How does a binder grip a surface where greasy side chains lie among small polar residues and exposed backbone? It must cover the former without stranding the latter, which give up their hydrogen bonds to water when buried. Here a nanobody faces that problem on the strands and loops of a PAAR domain-containing protein from Oxalobacteraceae.

Target: MKHQGRGVIRLGDKTDHGGTVSSASSSTTVMGVTAALAGDMTVCPKCKGSFPIQADGAGARHQGQPYAYDGDKTACGAKLITSL

Starting nanobody: QVQLQESGGGLVQPGSSLRLSCAASGFTFEDYVMHWVRQAPGKGPEWVSIIFSGDDTTNYATSVKGRFSISRDNPSKTLYLQMNSLRPEDSAVYYCARDLYGEEISGTGPLDFFYRGQGTQVTVSS

Predicted starting complex, target first:
């Protein structure tokens, strides 16, 4: 699942701060892994905290919440990196 | 024992301001990233704002940026949320939240990443 060439973010995907997507609240799986939405949490070792995904909202939605895609940011400014 | 006590909520008209406070005890307040999270009736929880422990860098949900201001006073172990230009869609229970970084997270919702208080109700209605 992609949006304008950007792969969807899934549970366990990384950030450019070395962080990890630690929740995925959609009911959608992509290649067997749950897709993440705006508001799902990342854990960031650089910023030492938990930071929600702040997706731009341009792509598909799950019950009104946008899916997160490669390059979307978290509340600490990290960029999400798809594994797809 | 970790405790967070929110206060300052109430019933106000649109365009009003409120200032929420959160008294913290039972942990080294200044070492923790702190958040505000809110939950409106019948909706999932919504992250509102964050303040970092070191340099007090802040960030906000898009829905509140430019209207809300998070701050902290480490000597008094108090977290604040100044809410200006309130709108009906801001009506929710507001939770003060300590980040659980470095601890085991057993759930998948936004509230599962925090230790939070009981909340304070904000109602914005004409």
């Amino acid at each position: 699942m992609k949006h304008q060439g950007r792969g969807v973010i899934r549970l366990g995907d990384k950030t450019d701060h070395g962080g990890t997507v630690s929740s995925a609240s959609s009911s959608t799986t992509v290649m067997g892994v749950t897709a993440a939405l705006a508001g799902d949490m990342t854990v960031c070792p650089k910023c030492k905290g938990s930071f929600p995904i702040q997706a731009d909202g341009a792509g598909a939605r799950h019950q009104g919440q946008p899916y997160a895609y490669d390059g979307d940011k978290t509340a600490c400014g990290a960029k999400l990196i798809t594994s797809l | 024992q970790v405790q967070l006590q929110e206060s300052g909520g109430g019933l106000v008209q649109p365009g009003s301001s409120l200032r929420l406070s959160c008294a913290a005890s039972g942990f080294t307040f200044e070492d923790y990233v702190m958040h505000w999270v809110r939950q409106a009736p019948g909706k999932g929880p919504e992250w509102v704002s964050i303040i970092f422990s070191g340099d007090d860098t802040t960030n906000y949900a898009t829905s509140v940026k430019g209207r809300f201001s998070i701050s902290r006073d480490n000597p008094s172990k108090t977290l604040y949320l100044q809410m200006n230009s309130l709108r009906p869609e801001d009506s929710a229970v507001y939770y003060c939240a300590r980040d659980l970084y470095g601890e085991e997270i057993s759930g998948t919702g936004p509230l599962d990443f925090f230790y939070r208080g009981q909340g304070t109700q904000v109602t914005v209605s004409s």

All structures and outcomes here are computed predictions, untested in the laboratory. Numbering runs sequentially along each chain. Each step mutates the current lead, the best nanobody so far, and is compared with it.

## Step 1: Positions 52 and 110

Q: In CDR2, Phe52 lies against target Cys47, Phe51 and Cys76; in CDR3, Pro110 grazes target Met41. Is predicted binding better after p.Phe52Arg + p.Pro110Ile, or not?

A: Better, yes, and both carry forward. Arg52 keeps those neighbours and hydrogen-bonds to the target's Cys76 backbone, while Ile110 settles against Met41. Either could explain the gain.

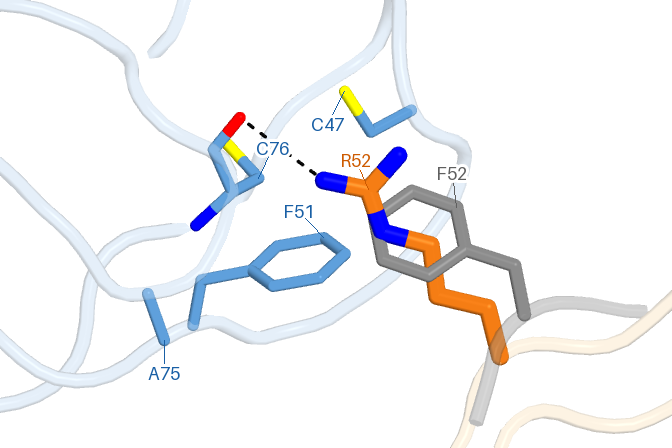
The p.Phe52Arg site, with the old side chain gray, the new one orange, and target Cys47, Phe51, Ala75 and Cys76 blue. These views use one predicted model apiece and draw its polar contacts as dashes; the text goes by what most predictions agree on, which may be fewer bonds.

## Step 2: Position 108

Q: CDR3's Thr108 brushes target Ser22 and Ser23. Is the p.Thr108Glu variant a weaker or stronger partner?

A: Neither, by prediction, so the lead stays. Glutamate also reaches target Leu11 and Ala24, but all its contacts are glancing, probably too light to matter.

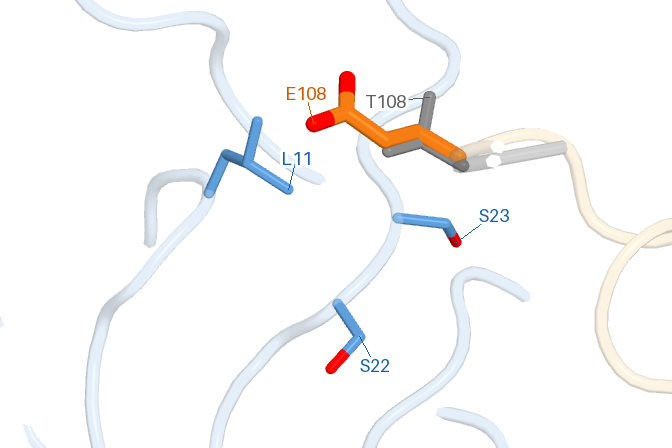
The p.Thr108Glu site beside target Leu11, Ser22 and Ser23.

## Step 3: Positions 99 and 101

Q: In CDR3, Asp99 rests against target Gly49 and Ser50, hydrogen-bonding to the serine's backbone and side chain. Tyr101 covers target Val43, Pro45, Lys48 and Gly49. Would p.Asp99Tyr + p.Tyr101Glu outcompete the current lead?

A: No, it is predicted to lose badly. No reliable bound arrangement emerges, so the blame cannot be divided.

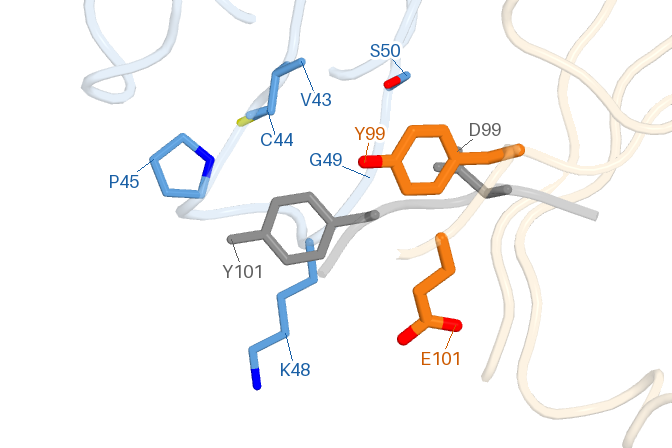
The p.Asp99Tyr + p.Tyr101Glu sites with target Val43, Pro45, Gly49 and Ser50.

## Step 4: Position 101

Q: What's the likely effect of p.Tyr101Glu alone, replacing the ring over target Val43, Pro45, Lys48 and Gly49?

A: A large predicted loss in binding. Glutamate only skims Lys48 and Gly49; the binder's Trp47 also loses target Ala75, and Arg52 loses target Cys47. A charged group seems a poor cover for this largely nonpolar patch.

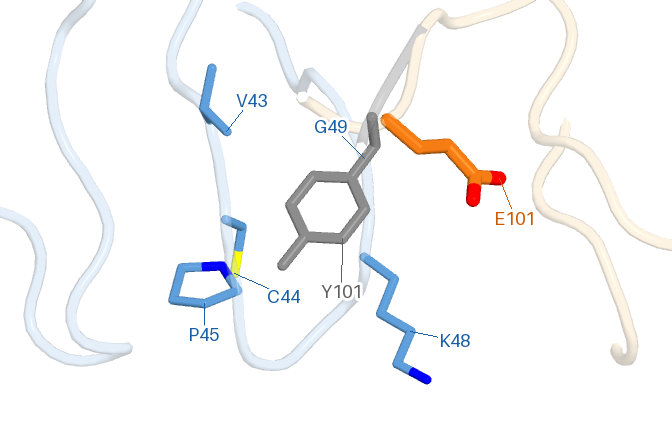
The p.Tyr101Glu site with target Val43, Pro45, Lys48 and Gly49.

## Step 5: Position 108

Q: Thr108 sits at the edge of target Ser22 and Ser23. Is predicted binding better after p.Thr108Leu, or not?

A: Not better; about unchanged, and threonine stays. Leucine merely brushes those serines and target Leu11, presumably burying little of its greasy surface.

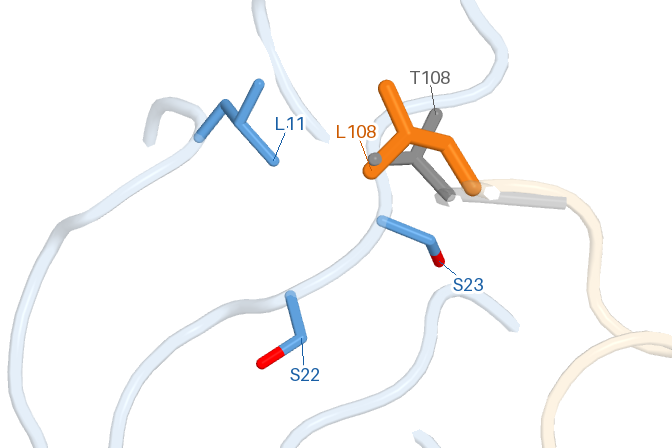
The p.Thr108Leu site near target Leu11, Ser22 and Ser23.

## Step 6: Positions 99 and 108

Q: Asp99 hydrogen-bonds to target Ser50, and Thr108 grazes target Ser22 and Ser23. Is p.Asp99Phe + p.Thr108Asp a weaker or stronger partner?

A: Much weaker, the prediction suggests, with no dependable placement on the target. Phenylalanine cannot supply aspartate's hydrogen bonds, a plausible cause, though neither mutation is isolated.

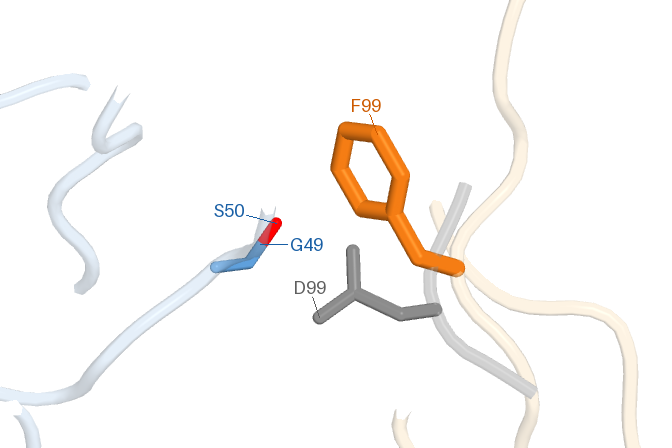
The p.Asp99Phe site by target Gly49 and Ser50, with the variant overlaid on the earlier pose.

## Step 7: Position 113

Q: CDR3's Phe113 contacts target Ser22, Ser23, Met41, Val43 and Ser50. Would p.Phe113His outcompete the current lead?

A: Yes, it is expected to, and it becomes the lead. Histidine keeps those neighbours except Val43 and hydrogen-bonds to Ser22; a polar ring probably suits this serine-rich spot. Binder Tyr101 gains target Cys44, and Thr108 gains target Leu11 and a backbone hydrogen bond with Ala24, although Trp47 loses target Ala75.

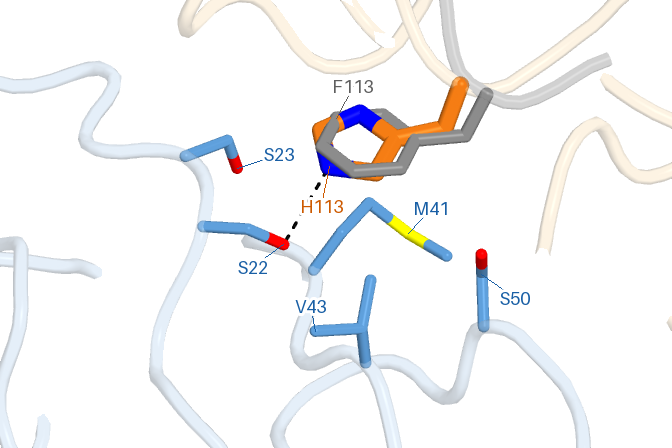
The p.Phe113His site among target Ser22, Ser23, Met41, Val43 and Ser50.

## Step 8: Position 99

Q: Asp99 holds target Ser50 by backbone and side chain. What's the likely effect of p.Asp99Tyr alone?

A: A large loss in predicted binding, with no trustworthy complex. The bulky ring probably cannot fit or bond where the short carboxylate does.

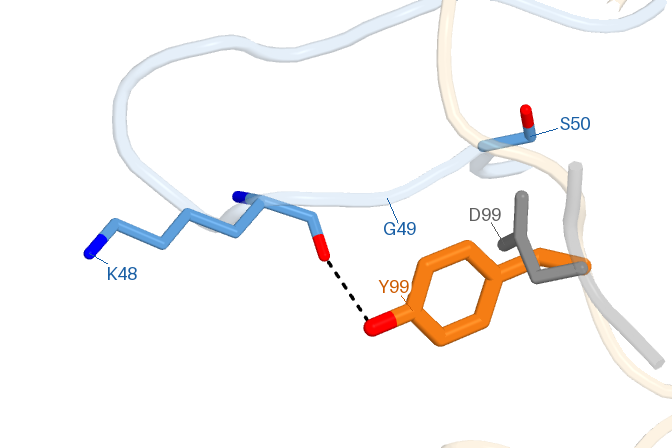
The p.Asp99Tyr site with target Lys48, Gly49 and Ser50.

## Step 9: Positions 33 and 110

Q: CDR1's Val33 just reaches target Lys48, while Ile110 leans on target Asp40 and Met41. Is predicted binding better after p.Val33His + p.Ile110Val, or not?

A: Better, yes; both join the lead. His33 hydrogen-bonds to the target backbone at Cys47 and Lys48, and Val110 keeps Met41. Thr108 loses its bond to target Ala24, and His113 loses target Ser23. The new bonds may outweigh these losses, but neither mutation is tested alone.

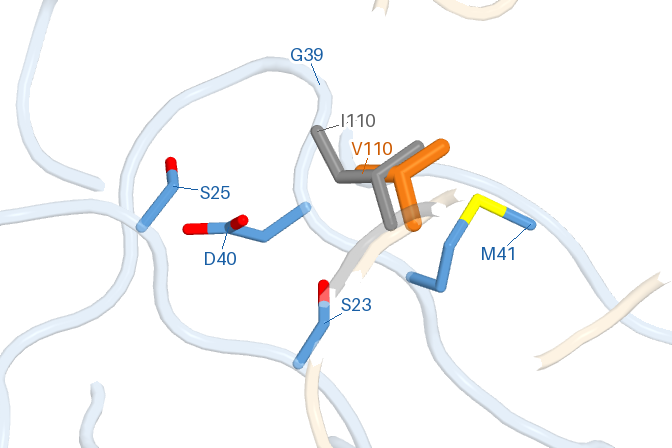
The p.Ile110Val site near target Gly39, Asp40 and Met41.

## Step 10: Positions 35 and 101

Q: CDR1's His35 grazes target Ser50, and Tyr101 spans target Val43, Cys44, Pro45, Lys48 and Gly49. Is p.His35Thr + p.Tyr101Val a weaker or stronger partner?

A: Far weaker, as modelled. Thr35 makes no lasting contact, and Val101 retains only Lys48 and Gly49. Valine seems too small for the patch, though losing His35 may also matter.

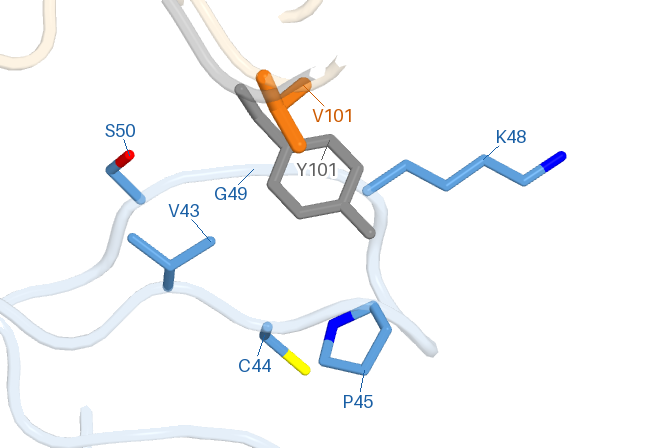
The p.Tyr101Val site with target Val43, Pro45, Lys48 and Gly49.

## Step 11: Positions 52 and 59

Q: In CDR2, Arg52 now rests on target Cys47 and Phe51, and Asn59 hydrogen-bonds to the target's Ala75 backbone. Would p.Arg52Ser + p.Asn59Asp outcompete the current lead?

A: No, it is expected to lose heavily. Ser52 falls out of steady contact, Asp59 only brushes target Gln54 and Ala75, and framework Tyr60 loses its backbone bond to Gln54. Shorter reach and a missing amide donor may both contribute.

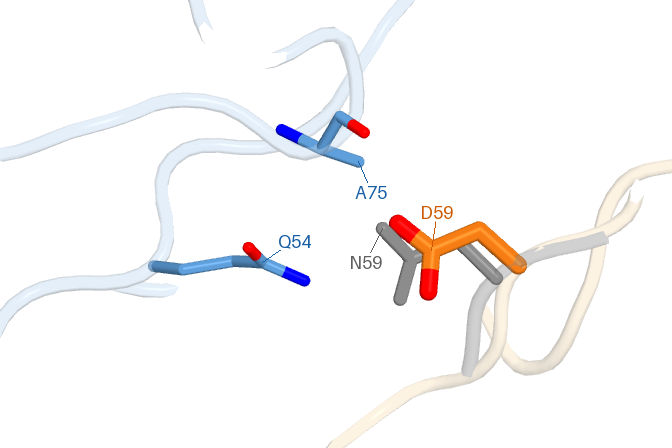
The p.Asn59Asp site beside target Gln54 and Ala75.

## Step 12: Position 107

Q: CDR3's Gly107 scarcely meets target Ser22. What's the likely effect of p.Gly107Tyr?

A: No real change is predicted, so glycine stays. Tyrosine lies against target Ser22 and Val43, but Thr108 loses target Leu11, perhaps cancelling the benefit.

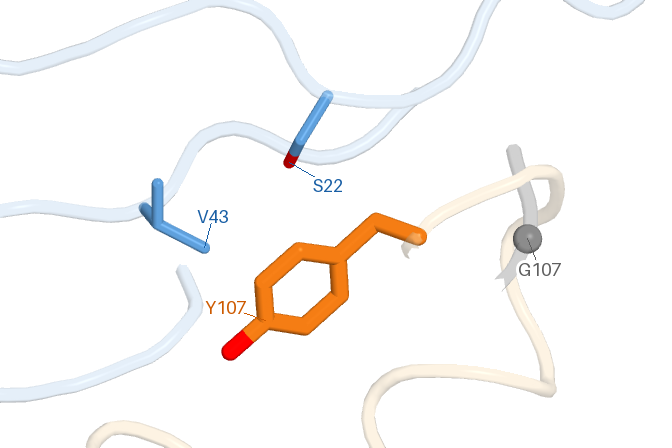
The p.Gly107Tyr site with target Ser22 and Val43.

## Step 13: Positions 99 and 113

Q: Asp99 hydrogen-bonds to target Ser50, and His113 to target Ser22. Is predicted binding better after p.Asp99Asn + p.His113Ala, or not?

A: Not. It's far worse. Asn99 bonds to Ser50's backbone but not its side chain. Ala113 keeps target Met41 and bonds to Ser50 through its own backbone, but loses Ser22. Contacts also shift elsewhere, and either mutation could be responsible.

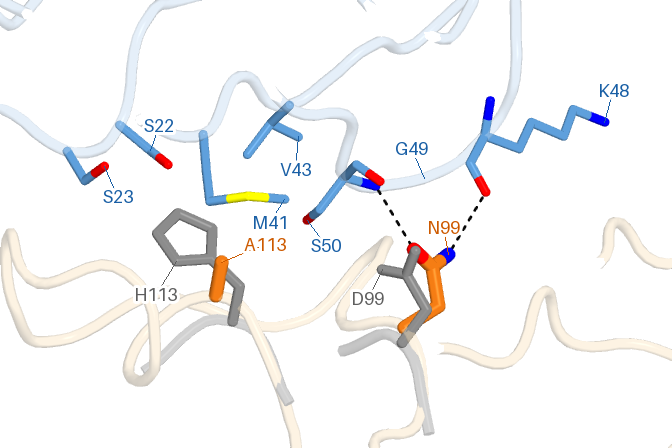
The p.Asp99Asn + p.His113Ala sites with target Ser22, Met41, Gly49 and Ser50.

## Step 14: Positions 52 and 110

Q: Arg52 contacts target Cys47 and Phe51, and Val110 target Met41. Is p.Arg52Tyr + p.Val110Ile a weaker or stronger partner?

A: Apparently neither in the prediction, and the lead stands. Tyr52 keeps only Phe51, while Ile110 adds target Asp40, possibly an even trade.

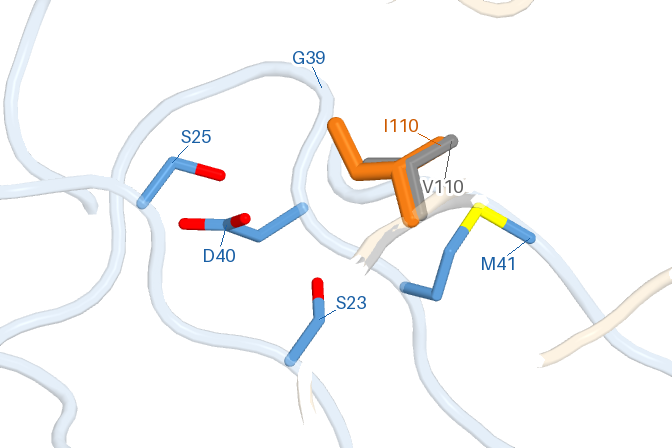
The p.Val110Ile site near target Gly39, Asp40 and Met41.

## Step 15: Positions 59 and 99

Q: Asn59 hydrogen-bonds to target Ala75, and Asp99 to target Ser50. Would p.Asn59Gln + p.Asp99Gln outcompete the current lead?

A: No, it is computed to fall far behind. Gln59 keeps its bond, but Gln99 misses Ser50's side chain. Despite some gains elsewhere, His33 loses its bonds to the target backbone. The longer, neutral residue at 99 is the likelier culprit, though unproven.

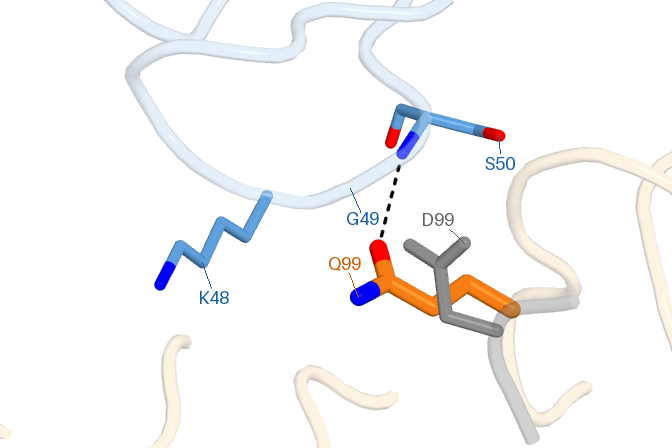
The p.Asp99Gln site with target Lys48, Gly49 and Ser50.

## Step 16: Positions 35 and 109

Q: His35 lightly meets target Ser50, as CDR3's Gly109 does target Ser23. What's the likely effect of p.His35Ser + p.Gly109Asn?

A: A large predicted loss in binding. Neither new residue keeps a steady contact, and the nanobody sits differently. Losing such faint contacts hardly explains this; either original residue may support the loops' shape.

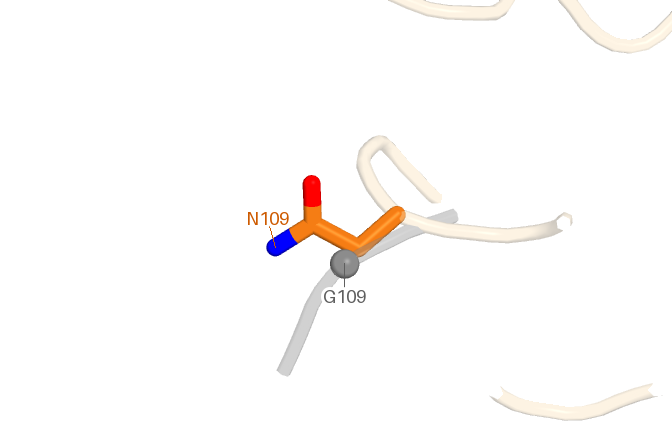
The p.Gly109Asn site, with the old binder overlaid on the new pose and no target residue close enough to draw.

## Step 17: Positions 99 and 114

Q: Asp99 grips target Ser50, while CDR3's Phe114 presses against target Met41. Is predicted binding better after p.Asp99Lys + p.Phe114Tyr, or not?

A: Not. It's much worse, with no convincing bound position. A longer, oppositely charged residue at 99 probably disrupts that grip; the effect of Tyr114 remains unknown.

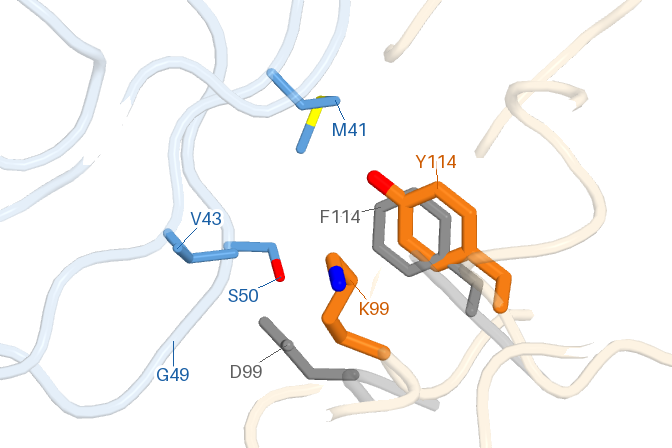
The p.Asp99Lys + p.Phe114Tyr variant overlaid on the earlier pose, with target Met41, Val43, Gly49 and Ser50.

## Step 18: Position 113

Q: His113 hydrogen-bonds to target Ser22 and contacts target Met41 and Ser50. Is p.His113Thr a weaker or stronger partner?

A: Weaker, the modelling suggests. Threonine keeps only Met41, and despite gains elsewhere, Arg52 loses target Cys47 and Tyr101 loses target Val43. Polarity without a ring's reach seems insufficient.

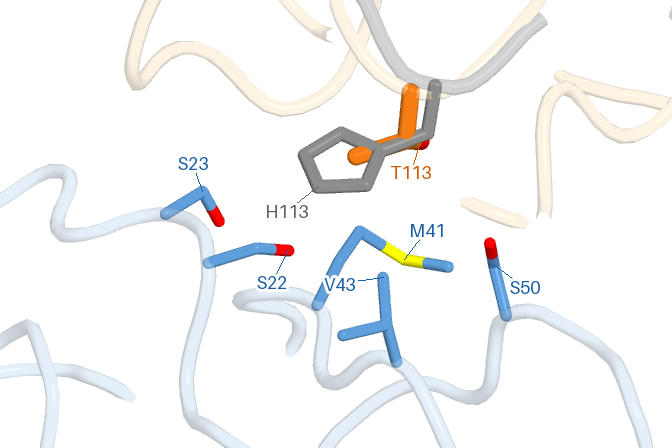
The p.His113Thr site among target Ser22, Met41 and Ser50.

## Step 19: Position 110

Q: Val110 rests against target Met41. Would p.Val110Lys outcompete the current lead?

A: Plausibly not; they are predicted to be evenly matched, and valine stays. Lysine adds contact with target Gly39 and Asp40 without evident benefit, suggesting a tolerant position.

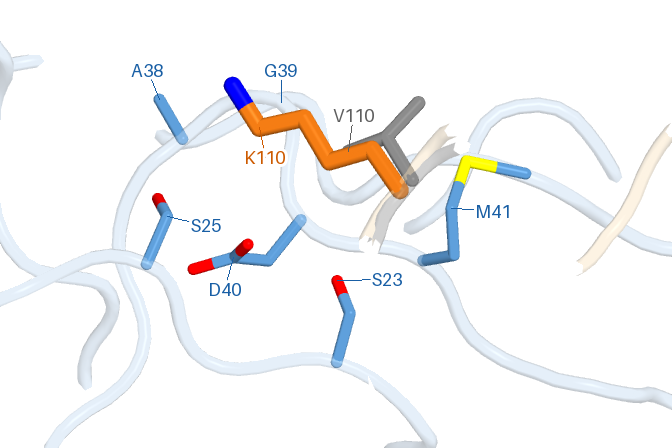
The p.Val110Lys site near target Gly39, Asp40 and Met41.

## What the predictions favor

The best design carries p.Val33His + p.Phe52Arg + p.Pro110Val + p.Phe113His. It ranks far above the start, and its interface is predicted with confidence.

Final nanobody: QVQLQESGGGLVQPGSSLRLSCAASGFTFEDYHMHWVRQAPGKGPEWVSIIRSGDDTTNYATSVKGRFSISRDNPSKTLYLQMNSLRPEDSAVYYCARDLYGEEISGTGVLDHFYRGQGTQVTVSS

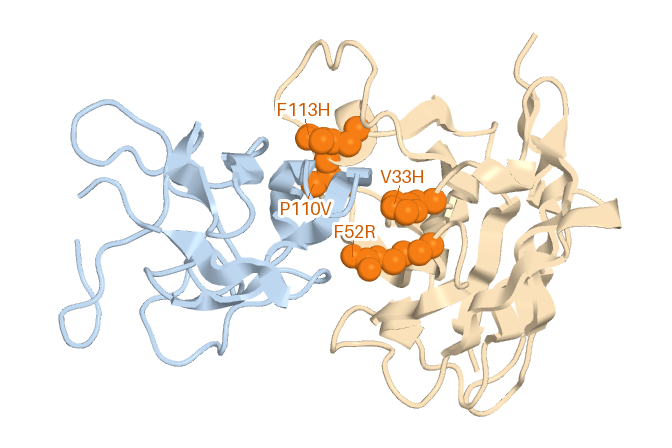
The final complex, with the target pale blue, the binder pale orange, and side chains that differ from the start as orange spheres.

The predictions favor a CDR3 built around a short carboxylate at 99 for target Ser50, a broad aromatic at 101 over target Val43 and Pro45, and a polar ring at 113 for target Ser22. Around these, they favor hydrogen-bonding side chains at 33 and 59 for the target's backbone and a large residue at 52 against target Phe51, although that evidence comes from paired mutations. Binder Trp47, Ile50, Tyr60 and Phe114 complete the interface.

Positions 107, 108 and 110 tolerate variety, but extra contact there does not reliably help. The predictions argue against replacing Asp99, shrinking the rings at 101 or 113, pairing Ser52 with Asp59, or assuming that lightly touching residues such as His35 and Gly109 are free to change.